The target is a septum formation family protein from unclassified Demequina.

Target sequence: MGSVRAGAAVAGVMTSMLALAACSSPAAQDVVPRQLSVGECIDFGSYVTSANGAVGGDGTSSLPQVDCGEAHDGEVYAVSTATDDAFDSDALIAEVDTLCYDSFEEYVGTPFADSSLYYSIVYPTGSTWNQGDRMLACVLVAKQQTTGSLKGSGL

Starting binder: DEELQNLLQFLLILKSQLERMEKFMKKAVAAIKAKPKPKKKKKDDDDDDDDDDDDDDVFIFYFYKYRYFKIMKKYEKIKKDFLAQ

Structure prediction before any mutation:
Amino acid sequence: MGSVRAGAAVAGVMTSMLALAACSSPAAQDVVPRQLSVGECIDFGSYVTSANGAVGGDGTSSLPQVDCGEAHDGEVYAVSTATDDAFDSDALIAEVDTLCYDSFEEYVGTPFADSSLYYSIVYPTGSTWNQGDRMLACVLVAKQQTTGSLKGSGL
Amino acid sequence: DEELQNLLQFLLILKSQLERMEKFMKKAVAAIKAKPKPKKKKKDDDDDDDDDDDDDDVFIFYFYKYRYFKIMKKYEKIKKDFLAQ
Repeated sequence: MGSVRAGAAVAGVMTSMLALAACSSPAAQDVVPRQLSVGECIDFGSYVTSANGAVGGDGTSSLPQVDCGEAHDGEVYAVSTATDDAFDSDALIAEVDTLCYDSFEEYVGTPFADSSLYYSIVYPTGSTWNQGDRMLACVLVAKQQTTGSLKGSGL
Repeated sequence: DEELQNLLQFLLILKSQLERMEKFMKKAVAAIKAKPKPKKKKKDDDDDDDDDDDDDDVFIFYFYKYRYFKIMKKYEKIKKDFLAQ
């Protein structure tokens, strides 16, 4: 205990009343994404999701929300809280993939296989999980910029 | 070309989905193979005590197989469009 600051995981706030040694050295960590809401419109632009399927899976930025009256190519259509009790990337991916596939037709009005729309999954990384991130989310991805909601669009 | 970039991104999204479905199917198959063999195939009253507890992994396999098939059809269509560019 070489430090008067003793804090395990909350060393980032110097006004915190931590009685624990704080590891004040910032580890490189992904940033916990903002809470997403169903119906939120997203402008992916040129940064459509990686092959790992996570928009914001790098954890460093929020999905860029825009007014749905403005041009956008994404829309949040499902949000859930992870049911896992420990971080397991495969289990989280399975959980959110099932949510997104099963929720798609009800939101869009067309089965995924027949739709012109796509979806991407949002799920925690190990880093954001350790910071308390439990968000699972589903984001529609459109081929072209659009305005308005894609809910019930039948696309 | 922006349209080609969009098509490629959609192929990568679908390919990632297909790879996940395949991984989950393989995991279900491994779980099925790791279980003890079912009780004898006697027709006494196997109204599903034993058969039904194995059904979780079999259900999981077919659940992902069906989704794999549906996503694959969409993937093949988009791949065809991409290659025609």

All structures and binding outcomes here are computed rather than measured, and they may be mistaken.

## Mutant 1: R67→I

Problem: What does R67→I, in the binder's second helix, do to the starting design?

Solution: The modelled interaction gets much weaker, so the starting design stays. R67 forms a salt bridge with target D97, hydrogen-bonds to the D97 backbone and T98, and rests against Y101. Isoleucine's side chain cannot make those polar contacts, which may be why no reliable binding pose emerges.

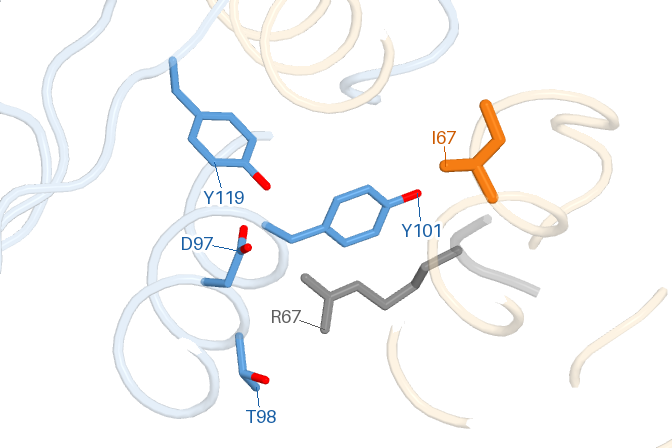
R67→I overlaid on the earlier pose near D97, T98 and Y101, with the old side chain gray, the new one orange and target residues blue. These views use one predicted model apiece and draw its polar contacts as dashes; some don't hold up in repeat predictions, and the text doesn't count them.

## Mutant 2: R20→H

Problem: How does R20→H, in the first helix, fare?

Solution: It is predicted to bind worse and is set aside. R20 lies against target I93 and I121 while pairing its charge with D97. Histidine is shorter and mostly neutral, so it probably cannot do both jobs, though its pose is too uncertain to tell.

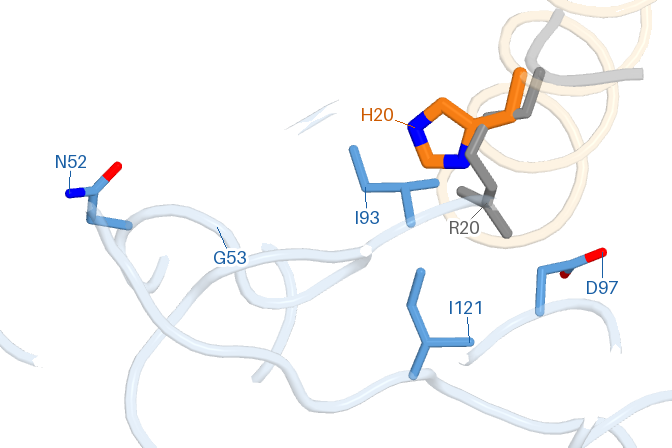
R20→H with target I93, D97 and I121.

## Mutant 3: M21→A and R67→I

Problem: What happens when M21→A, in the first helix, accompanies R67→I?

Solution: The pair scores about level with the starting design and is not kept. A21 loses methionine's contact with target D97, and I67 retains only the packing on Y101. Elsewhere, binder F24 and K27 meet target D90 and binder F63 meets D97, while some first-helix packing disappears. Since R67→I alone does so poorly, the small alanine may permit a compensating shift.

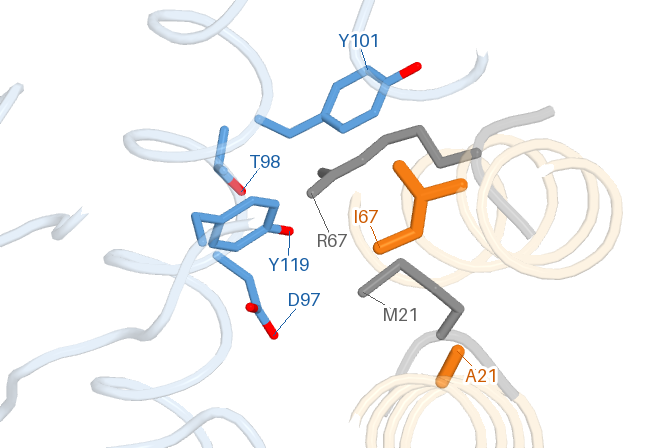
M21→A and R67→I with target D97, T98 and Y101.

## Mutant 4: L14→F and I78→P

Problem: What comes of L14→F in the first helix plus I78→P in the second?

Solution: This mutant underperforms badly in silico and is dropped, with no dependable pose. L14 nestles against target F112 and Y118, whereas I78 only grazes Y118. Phenylalanine may crowd those rings and proline may disrupt the helix, but their effects cannot be separated.

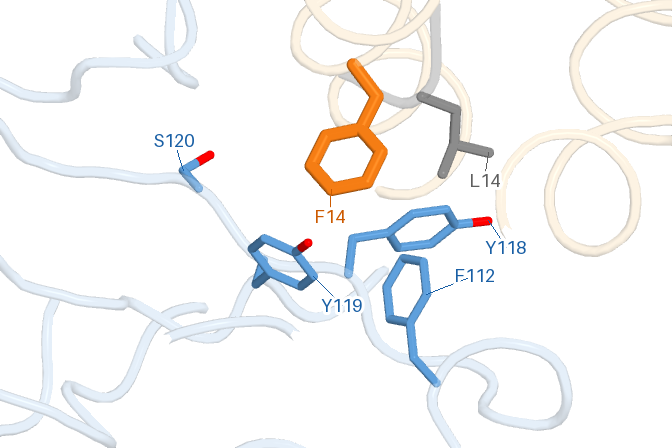
L14→F overlaid on the earlier pose, with target F112 and Y118.

## Mutant 5: F10→E and R67→Q

Problem: How do F10→E, in the first helix, and R67→Q work together?

Solution: The mutant is predicted to bind far more weakly and is discarded. F10 lies against target Y118 and K143, and glutamate puts a charge in place of that nonpolar surface. Glutamine at binder position 67 cannot form the salt bridge to target D97. Either could explain why the model finds no convincing pose.

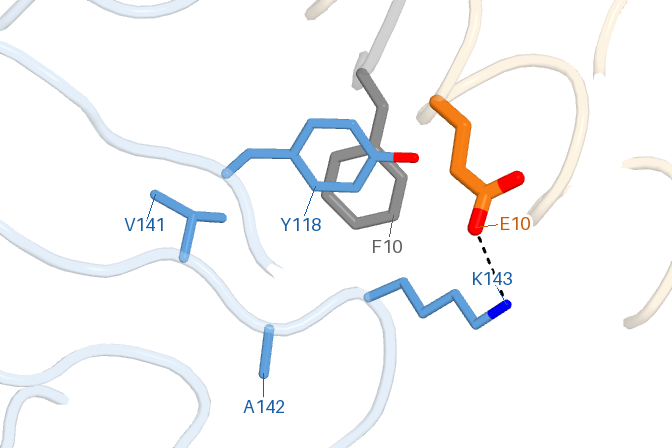
F10→E with target Y118, V141 and K143.

## Mutant 6: Q17→N

Problem: What is the effect of Q17→N, which shortens a first-helix side chain by one carbon?

Solution: It scores far below the starting design, which stays. Q17 touches target Y119 and hydrogen-bonds to its backbone. Asparagine has the same amide but perhaps too little reach; the predicted pose is unreliable.

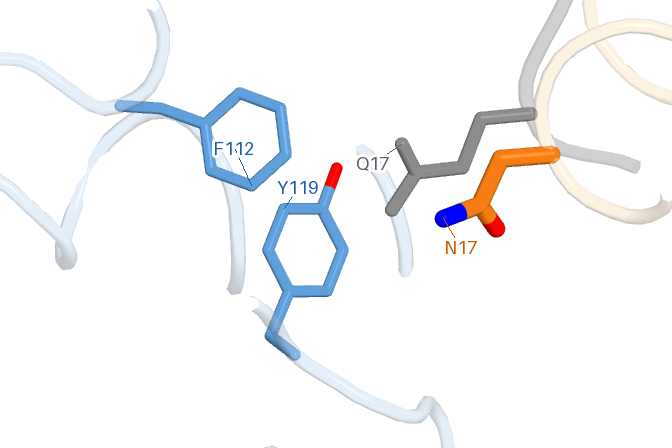
Q17→N with target F112 and Y119.

## Mutant 7: Q17→F

Problem: What about an aromatic ring at the same position, Q17→F?

Solution: The modelled interaction again gets much weaker, and the substitution is dropped. A ring could in principle stack with target Y119, yet no trustworthy pose appears. Phenylalanine may be too bulky here, and it lacks glutamine's hydrogen-bonding amide.

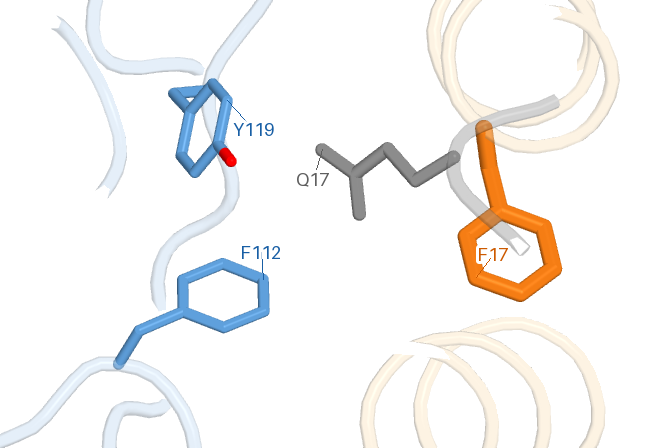
Q17→F with target F112 and Y119.

## Mutant 8: K77→R

Problem: How does K77→R, late in the second helix, change things?

Solution: It is predicted to bind more tightly and becomes the best design so far. K77 has no lasting contact, but arginine's longer side chain hydrogen-bonds to the backbone of target A113, a likely source of the gain. The improvement comes even though binder Q17 loses its contacts with target Y119 and binder R20 leaves I93.

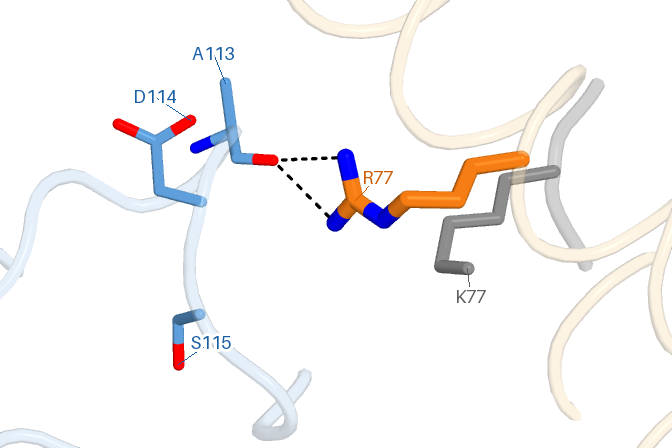
K77→R with target A113, D114 and S115.

## Mutant 9: R67→N

Problem: With R77 in place, what does R67→N do?

Solution: The mutant scores far below the best design so far and is not kept. R67 now hydrogen-bonds to target T98 and leans on Y101. Asparagine is polar but may be too short to reach them, and the model cannot place this binder with confidence.

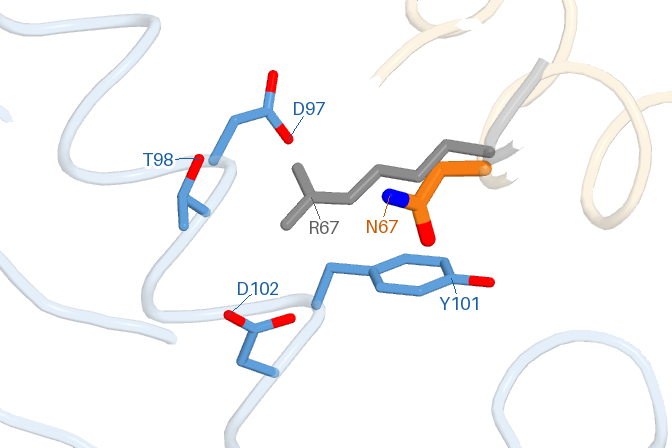
R67→N overlaid on the earlier pose, with target T98 and Y101.

## Mutant 10: R67→P

Problem: How does proline fare there, as R67→P?

Solution: It is predicted to bind much worse and is discarded, again without a credible pose. Proline cannot replace arginine's hydrogen bond to target T98. It also lacks the backbone NH that a helix relies on, so it may distort the binder itself.

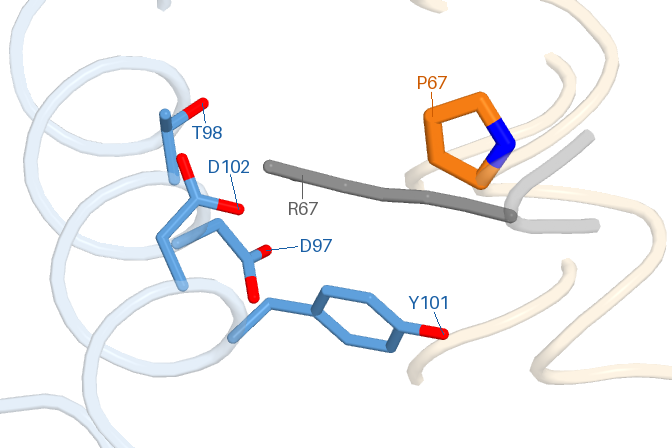
R67→P overlaid on the earlier pose, with target T98 and Y101.

## Mutant 11: K74→Q

Problem: What follows from K74→Q, in the second helix?

Solution: The modelled interaction gets far weaker, so lysine stays. K74 hydrogen-bonds to the backbone of target F112, S115 and L117, while its stem lies against F112, A113 and Y118. Backbone carbonyl oxygens suit a positive amino group, and a shorter, neutral glutamine is probably a poor stand-in. Its pose is uncertain.

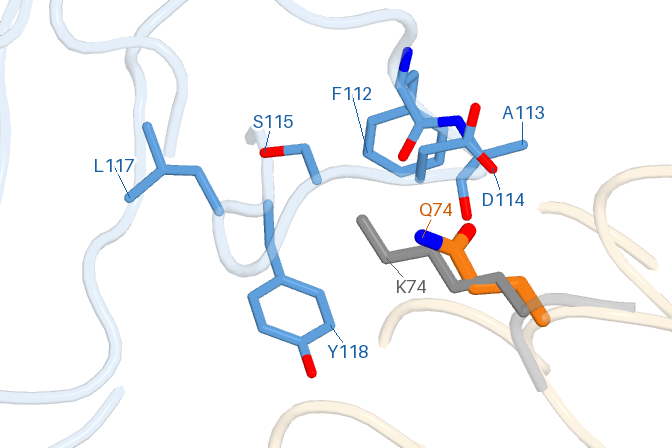
K74→Q overlaid on the earlier pose, with target F112, S115, L117 and Y118.

## Mutant 12: Q17→M

Problem: What does a flexible, nonpolar side chain do at position 17, as Q17→M?

Solution: It underperforms by a wide margin in silico and is set aside. In the best design so far, Q17 rests on target F112; methionine keeps that contact and adds Y119. The contacts do not explain the loss, and extra packing evidently need not improve a prediction.

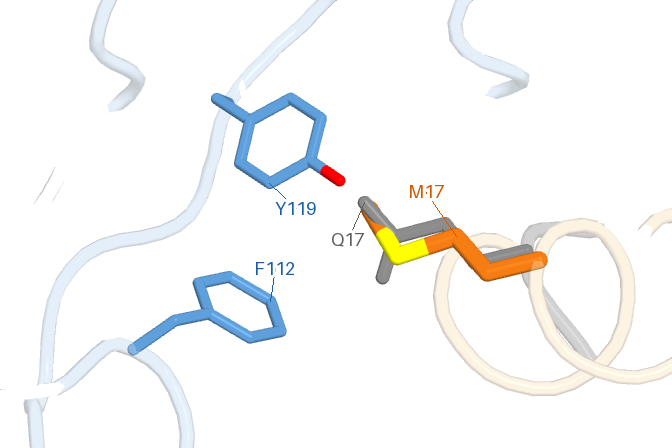
Q17→M with target F112 and Y119.

## Mutant 13: F10→M and I60→Y

Problem: What results from F10→M combined with I60→Y in the second helix?

Solution: The pair outperforms the best design so far in silico, and both substitutions are carried forward. M10 keeps phenylalanine's contacts with target Y118 and K143 and also reaches V141. Binder N6 gains packing on target K143, and binder I13 on V55 and V141. Neither residue at binder position 60 touches the target steadily. Flexible methionine may let the first helix settle better, but neither substitution is tested alone.

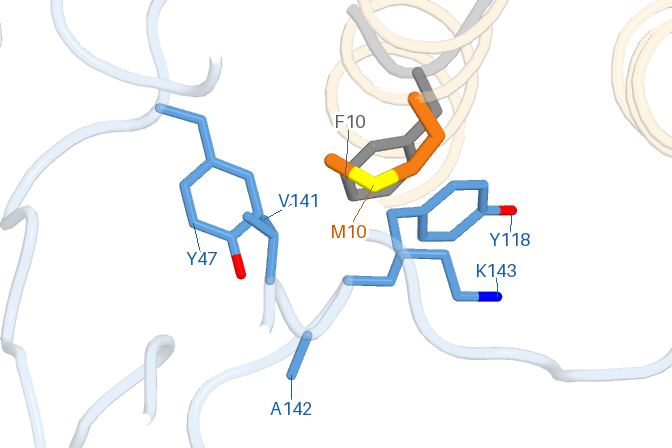
F10→M with target Y118, V141 and K143.

## Mutant 14: K74→V

Problem: How does the updated design respond to K74→V?

Solution: It is predicted to bind far more weakly, and valine is not kept. This short, branched side chain cannot hydrogen-bond to the backbone of target F112, S115 or L117 as lysine does. That loss plausibly accounts for the lack of a settled pose.

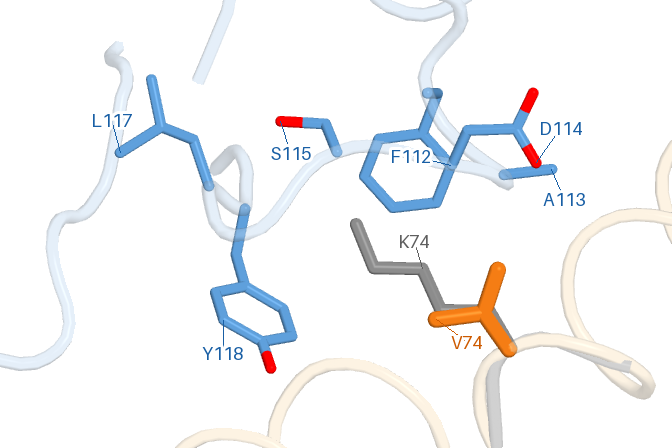
K74→V overlaid on the earlier pose, with target F112, S115 and L117.

## Mutant 15: Q17→M

Problem: What does Q17→M do now that M10 and Y60 are present?

Solution: It scores far below the best design so far, so glutamine remains. Here Q17 contacts target F112 and Y119 and hydrogen-bonds to Y119, while the methionine version has no reliable pose. Taken together, the mutants at this position suggest that both glutamine's length and its polar tip matter, although its hydrogen bond comes and goes.

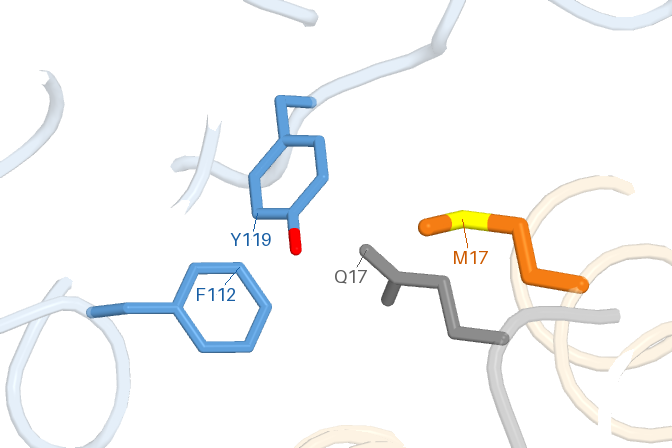
Q17→M with target F112 and Y119.

## Mutant 16: F63→R

Problem: What is the effect of F63→R, in the second helix?

Solution: The modelled interaction gets stronger, making this the best design so far. F63 only brushes target T98, whereas arginine forms a salt bridge with D102, probably a better match for this acidic helix. Binder Q9 also gains a hydrogen bond and packing with target T49. Binder I13 moves from target V55 and V141 to N52, and binder R20 loses contact with I93.

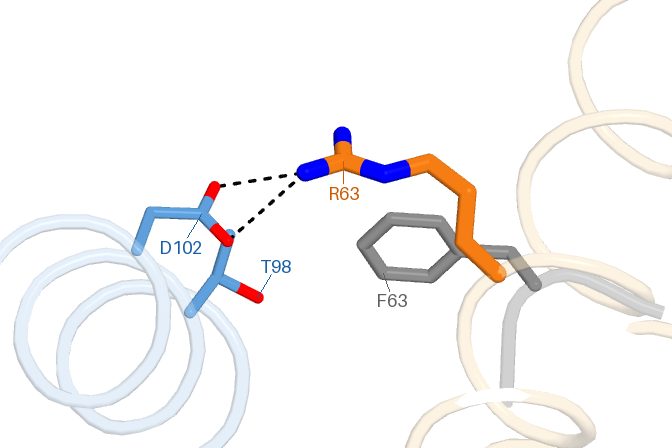
F63→R with target T98 and D102.

## Mutant 17: S16→G

Problem: What happens with S16→G, which removes a first-helix side chain?

Solution: Predicted binding is essentially unchanged, and serine stays. Both residues only skim target N52, so this side chain seems to contribute little. Binder I13 trades target N52 for V141, and the hydrogen bond from binder Q17 shifts to the backbone of target Y119.

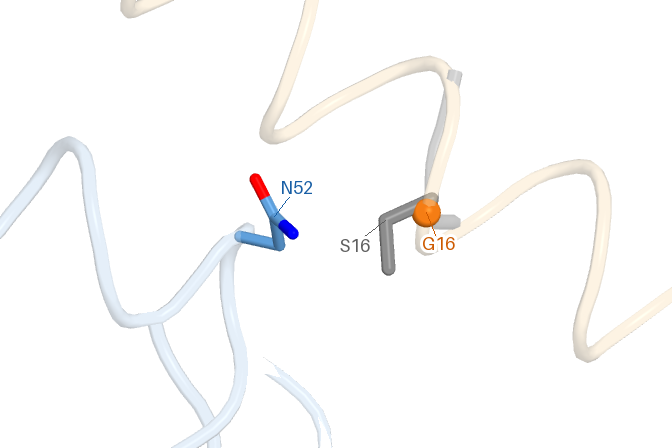
S16→G with target N52.

## Mutant 18: I78→D

Problem: How does I78→D, which adds a negative charge to the second helix, fare?

Solution: It scores about the same as the best design so far and is not adopted. Isoleucine hardly contacts target Y118, while aspartate hydrogen-bonds to it. Binder R77 gains a bond to the target S115 backbone, and binder Q17 switches to the Y119 backbone. However, binder E3 loses its salt bridge with target K143, so gains and losses may cancel.

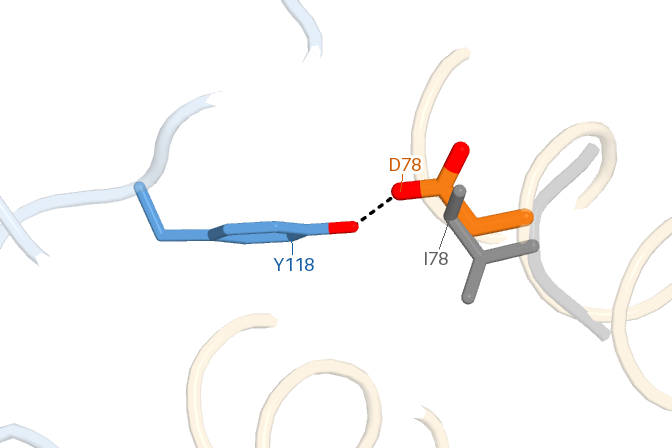
I78→D with target Y118.

## Mutant 19: K74→M

Problem: What does K74→M, a side chain of similar shape without the charge, do?

Solution: The mutant is predicted to bind much worse and is dropped, with no dependable pose. Methionine could mimic lysine's stem against target F112, A113 and Y118, but cannot donate its hydrogen bonds to the target backbone. Alongside the glutamine and valine results, this points to the charged tip as the key feature.

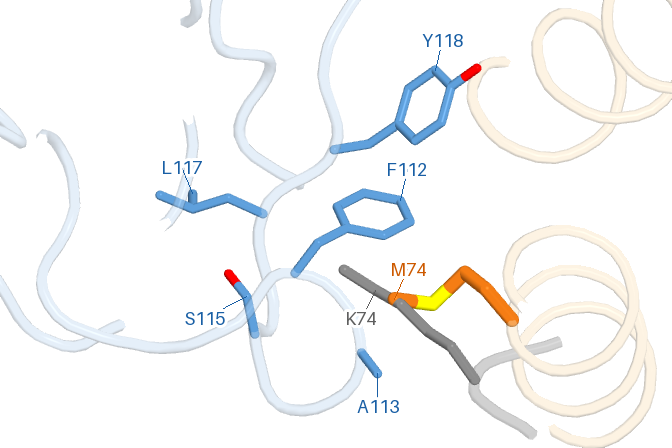
K74→M with target F112, S115, L117 and Y118.

## What the predictions favor

The best design overall is mutant 16, carrying F10→M, I60→Y, F63→R and K77→R. It is predicted to bind far better than the starting design, with a confidently modelled interface.

Final binder: DEELQNLLQMLLILKSQLERMEKFMKKAVAAIKAKPKPKKKKKDDDDDDDDDDDDDDVFYFYRYKYRYFKIMKKYERIKKDFLAQ

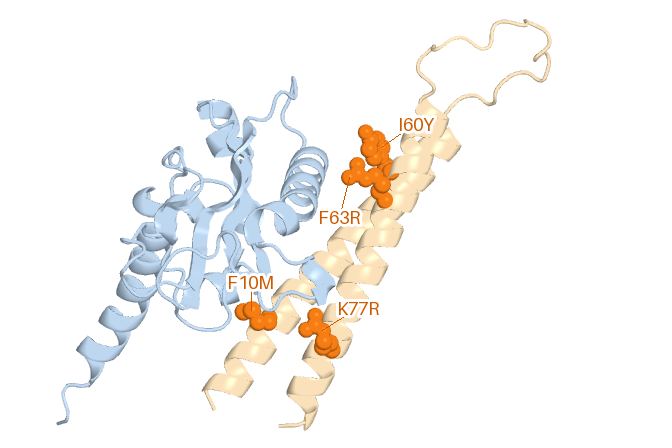
The final complex, with the target pale blue, the binder pale orange and the side chains that differ from the start as orange spheres.

Along the target's acidic helix, the predictions favor long, positive side chains: binder R20 at target D97, R63 at D102, and R67 at T98 and Y101. Binder K23 and K27 also pair with target D90, though neither is varied. At the target's stretch from F112 to L117, the predictions favor positive groups that hydrogen-bond to backbone, above all binder K74, supported by R77 at target A113.

Around the target's aromatic residues, the favored design places nonpolar M10 and L14 against target Y118, L14 and I71 against F112, and glutamine 17 at Y119. Binder position 16 tolerates glycine and position 78 aspartate, with no predicted gain.

The predictions argue against removing the charge at binder position 74, putting histidine at 20, or replacing Q17 with a shorter or nonpolar residue. They also disfavor replacing R67, a loss offset only when M21→A accompanies R67→I.